# Shaping a minibinder along the sheet of a nitrate transporter protein

The target is the ABC protein of a Cutibacterium nitrate ATP-binding cassette transporter, or possibly one domain of it.

Target sequence: MLIQRANVTDIWFEDDEALVIVDDAIFRLSPLAVAIWDVLETPLEFDELGRELEALVGPPPDGTLTEALTSFVGTMTLNGILMKT

Starting minibinder, 92 residues: SIKKVENKGKDKILIPGPKKLAARVMRLARERVKEIEKESGKKVPEKDVERVFFRSLLRVLNSGKELSEEEIREVIEEVARENPELGKLINN

The site centres on a β-sheet of the target, with helices beside it. The binder's second strand pairs with the sheet's edge through backbone hydrogen bonds to target I26 and R28. Its first two helices cover the sheet's face, where target W12, L19 and I21 offer a nonpolar surface bordered by acidic E14, D15 and E17.

All structures and outcomes here are computed rather than measured, so real binding may differ. Each trial is compared with the current lead, initially the starting design.

## The sheet's face and edge

Trial 1 combines S1A and F54V, and the variant underperforms in silico. Binder S1 has no lasting contact with the target, whereas F54, on the second helix, lies against target W12, F13, E14, E17, A18 and L19. The variant cannot be placed reliably on the target. Valine is probably too small to replace the ring, although the paired mutations prevent firm attribution. Neither is kept.

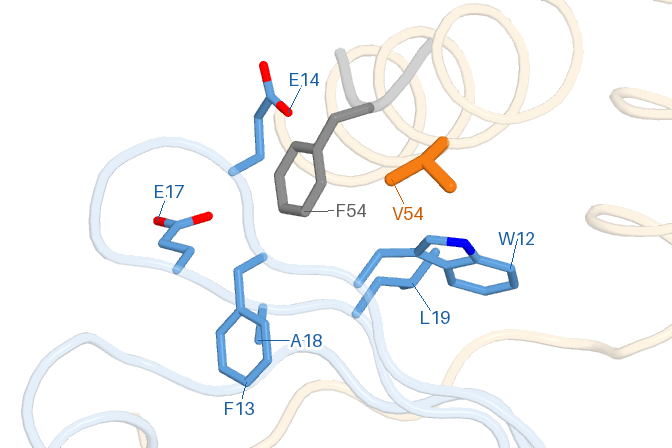
Binder F54V, with the old side chain in gray, the new one in orange, and target W12, F13, E14, E17, A18 and L19 in blue. In every panel, a dashed line is a polar contact in that particular model; the text follows the consensus of the predictions, so the two can differ.

Trial 2 pairs D11R with L61A and leaves predicted binding about the same. At binder position 11, on the pairing strand, arginine preserves the backbone hydrogen bond to target R28. On the second helix, alanine gives up L61's contacts with target L19 and I26, while binder L58 picks up contact with L19. That may compensate, or the two mutations may offset each other. The starting design remains the current lead.

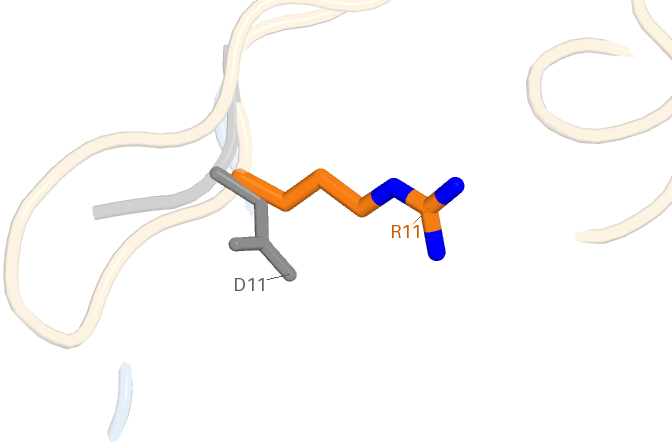
Binder D11R, with no target residue near enough to be drawn.

In trial 3, P18F is predicted to diminish binding sharply. Binder P18, in the first helix, nestles against target I21 and D24, and with phenylalanine no dependable binding arrangement emerges. Proline is compact and restricts the backbone, so a large ring may crowd the site or alter the local shape. Proline stays.

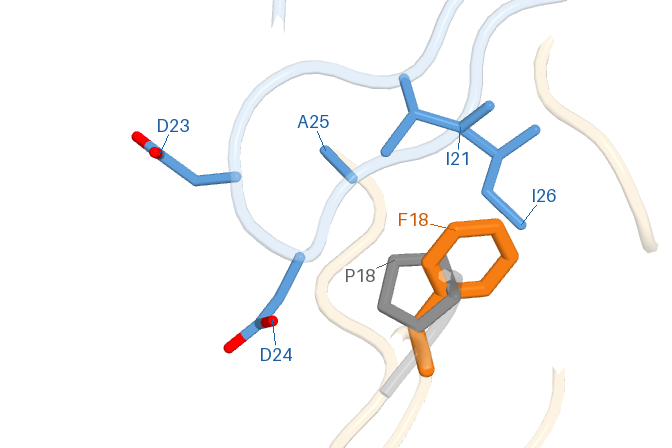
Binder P18F beside target I21, D23, D24, A25 and I26.

Trial 4 tests D11T, which outperforms the current lead in silico. Binder position 11 makes the same backbone hydrogen bond to target R28 before and after, so the contacts do not explain the gain. One inference is that β-branched threonine, which favors strands more than aspartate or arginine does, steadies the pairing geometry. D11T is carried forward.

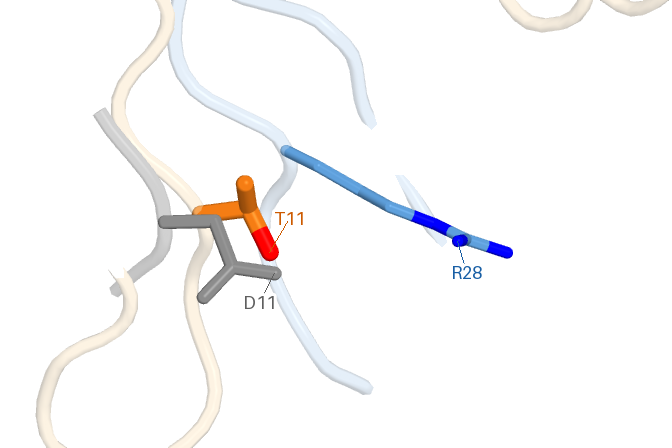
Binder D11T beside target R28.

Trial 5 introduces I13Y on the same strand and is predicted to boost binding greatly. Both side chains rest against target I26, and the backbone hydrogen bond to that residue persists. The differences appear elsewhere: binder I15 gains a backbone hydrogen bond to target D24, binder I15 and P18 both meet target I26, and binder R55 loses a salt bridge to target E14. The aromatic ring may help seat the neighboring segment along the sheet's edge. I13Y joins the current lead.

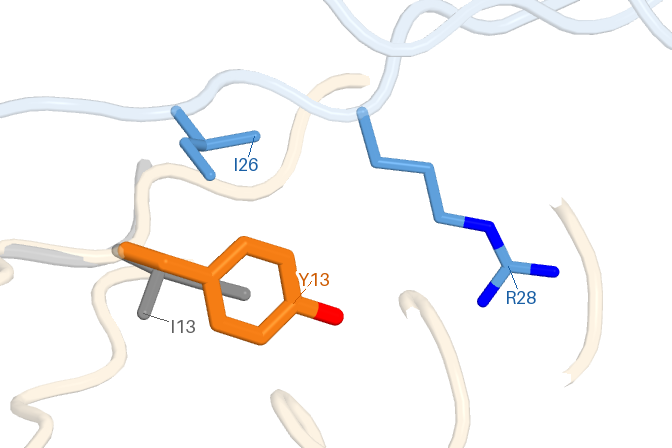
Binder I13Y with target I26 and R28.

## The binder's helices over the sheet

With F54N and R55H together, trial 6 underperforms by a wide margin in silico. In the current lead, binder F54 covers the patch around target W12 and L19, and binder R55 forms a salt bridge with target D15. The variant's placement is too uncertain to assign new contacts. As with valine earlier, losing the broad nonpolar ring is a plausible cause, but mostly uncharged histidine could contribute too. Both mutations are dropped.

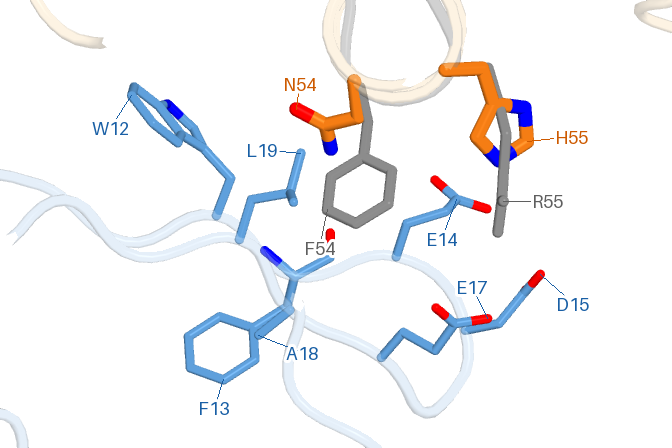
Binder F54N and R55H, overlaid on the earlier design's pose, with target W12, F13, E14, D15, E17, A18 and L19.

Trial 7, L58M, is predicted to diminish binding. At this second-helix position, leucine and methionine both touch target L19 and R28, so the contacts offer no clear reason. Methionine is more flexible and may cost more to hold in place than branched leucine. The current lead keeps L58.

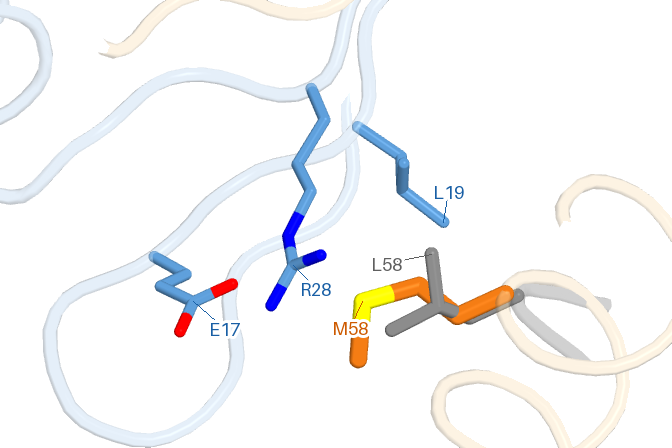
Binder L58M among target E17, L19 and R28.

Trial 8 combines K19A with L58K and strongly underperforms in silico. Binder K19, in the first helix, only grazes target T9, D10 and I21, and alanine still brushes I21. Binder K58 forms a salt bridge with target E17, and binder R55 gains one with target E14. However, K58 loses the contact with target L19 and sets a positive charge against target R28. Lost packing and repulsion may outweigh the new salt bridges, though K19A cannot be excluded as a cause. Neither mutation is retained.

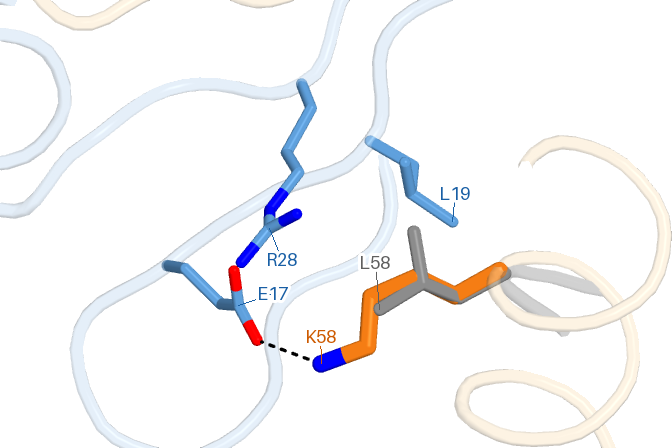
Binder L58K among target E17, L19 and R28.

## The pairing strand and the periphery

In trial 9, K10I and I15V together are predicted to boost binding substantially. Binder K10, on the pairing strand, lies against target F27, L29 and T75. Isoleucine leaves F27 but reaches target A33, F72 and M76 as well as L29 and T75, a largely nonpolar patch where sheet meets helices. In the loop after the strand, binder V15 preserves the backbone bond to target D24 and the contact with I26. Binder N7 also gains a hydrogen bond to target T75, and binder R55 a salt bridge to target E17. Better nonpolar burial at position 10 is a reasonable inference, but neither mutation is tested alone. Both are carried forward.

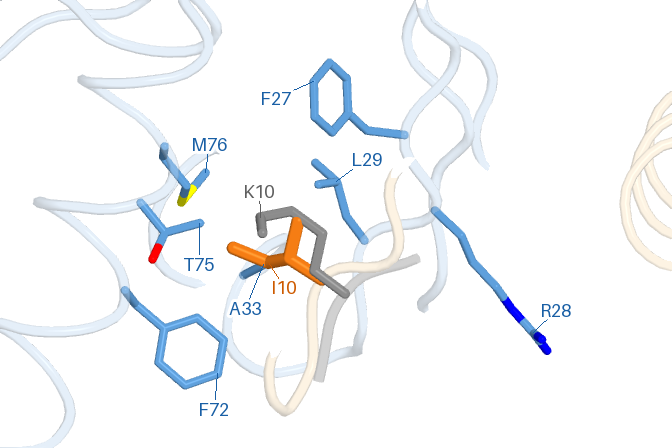
Binder K10I with target F27, R28, L29, A33, F72, T75 and M76.

Trial 10, L86F, makes no appreciable difference in silico. Neither side chain at this position in the binder's fourth helix steadily engages the target. Charged contacts shuffle elsewhere: binder R55 takes over the salt bridge to target E14 from binder R51 and leaves target E17 and R28, while binder E82 approaches the like charges of target E14 and D15. The mutation is not kept.

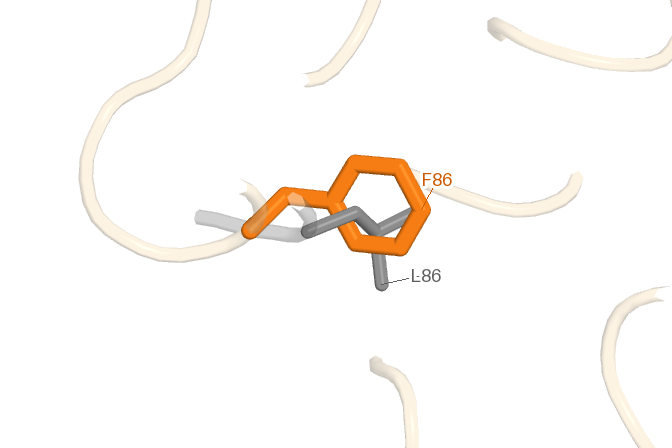
Binder L86F, with the old binder overlaid on the new pose and no target residue near enough to be drawn.

Predicted binding holds steady in trial 11, which tests V15L. Binder L15 keeps the backbone hydrogen bond to target D24 and the packing against target I26. This loop position appears to accept aliphatic side chains of somewhat different sizes. Valine stays.

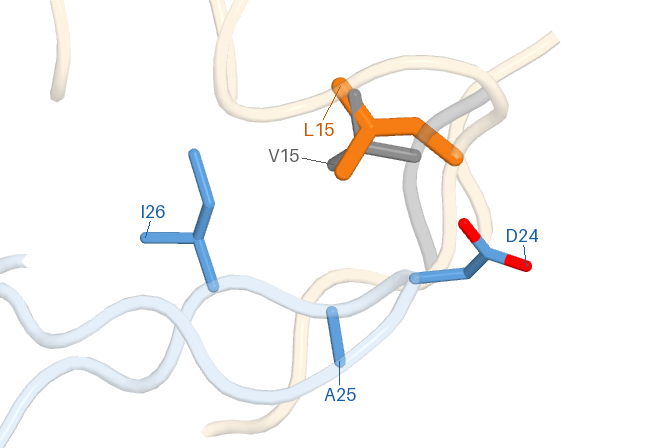
Binder V15L beside target D24, A25 and I26.

Trial 12 pairs K8G with R55Y and roughly matches the current lead in silico. Glycine removes a glancing contact between the binder's loop and target F72. Binder Y55 trades salt bridges with target D15 and E17 for a hydrogen bond to D15 and packing against E14. It also removes a positive charge near target R28, while binder E50 comes close to the like charge of target E14. These effects may balance, and neither mutation is adopted.

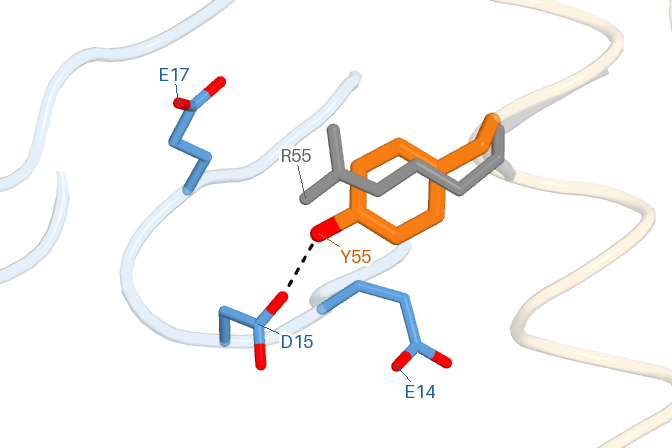
Binder R55Y with target E14, D15 and E17.

Trial 13 makes P45S, with essentially no predicted effect. This binder loop position has no persistent target contact as either proline or serine, which fits the result. The current lead is unchanged.

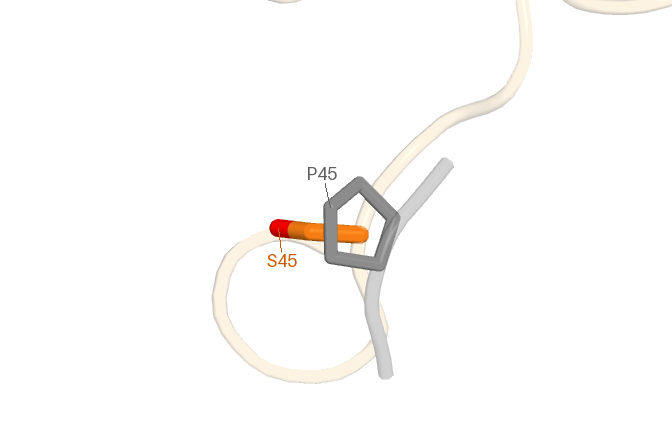
Binder P45S, with no target residue within drawing range.

In trial 14, I10F performs on a par with the current lead in silico. The ring keeps target L29, T75 and M76 but exchanges A33 and F72 for F27, N79 and I81. Binder K8 gains contacts with target F72 and T75, and binder K12 a hydrogen bond to target N79. Meanwhile, binder N7 loses target T75 and binder L58 loses target L19. The patch seems to accommodate either nonpolar shape, and isoleucine is retained.

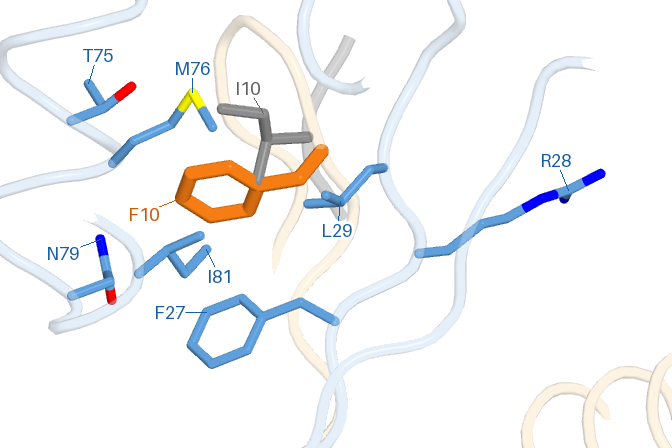
Binder I10F with target F27, R28, L29, T75, M76, N79 and I81.

Trial 15 tests K8S, and predicted binding barely moves. Where binder K8 only skims target F72, serine sits against target S71 and F72 and hydrogen-bonds to S71 and T75. However, binder N7 loses its bond to target T75, and binder I10 shifts from target F72 to F27. The new contacts may simply substitute for the old, and K8S is set aside.

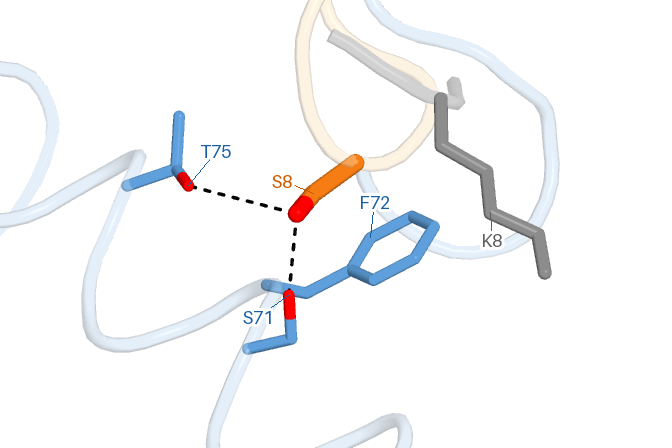
Binder K8S beside target S71, F72 and T75.

Trial 16, Y13F, comes out about level in silico. Binder F13 retains both the backbone hydrogen bond and the side-chain contact with target I26. Because only the hydroxyl is removed, the result suggests that the ring accounts for tyrosine's advantage over isoleucine. Tyrosine stays.

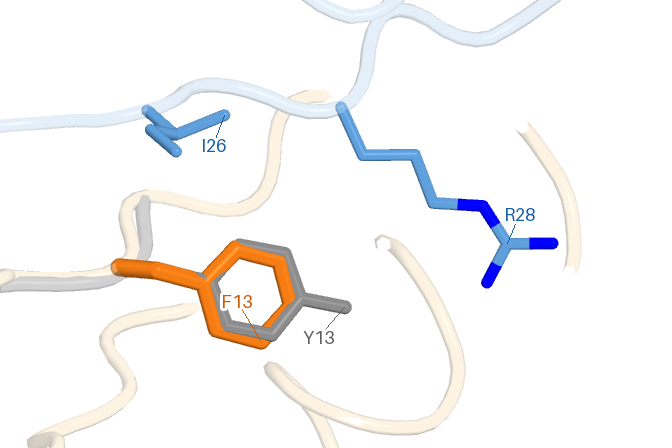
Binder Y13F with target I26 and R28.

## The interface as a whole

The best design overall is that of trial 9, carrying K10I, D11T, I13Y and I15V. It far outperforms the start in silico, and its interface is predicted with confidence.

Final sequence: SIKKVENKGITKYLVPGPKKLAARVMRLARERVKEIEKESGKKVPEKDVERVFFRSLLRVLNSGKELSEEEIREVIEEVARENPELGKLINN

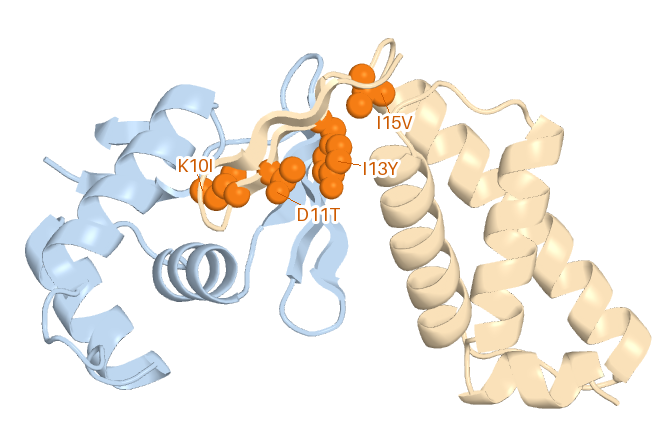
The whole final complex, with the target in pale blue, the binder in pale orange and the side chains that differ from the start as orange spheres.

Along the sheet's edge, the predictions favor continuous backbone pairing, with binder G9, T11, Y13 and V15 bonded to target S30, R28, I26 and D24, respectively. They favor threonine at binder position 11 and an aromatic ring at 13, and accept valine or leucine at 15. The top-ranked variants also place isoleucine or phenylalanine at binder position 10, against target L29 and M76.

Over the sheet's face, the predictions favor keeping the binder's compact P18, its broad F54 ring beside target W12, and its L58 against target L19 and R28. Binder positions 8, 45, 55 and 86 appear more forgiving. The changes to avoid are a bulky ring at binder position 18 and methionine at 58, and probably also a small side chain at 54 or a positive charge at 58, even one that adds a salt bridge.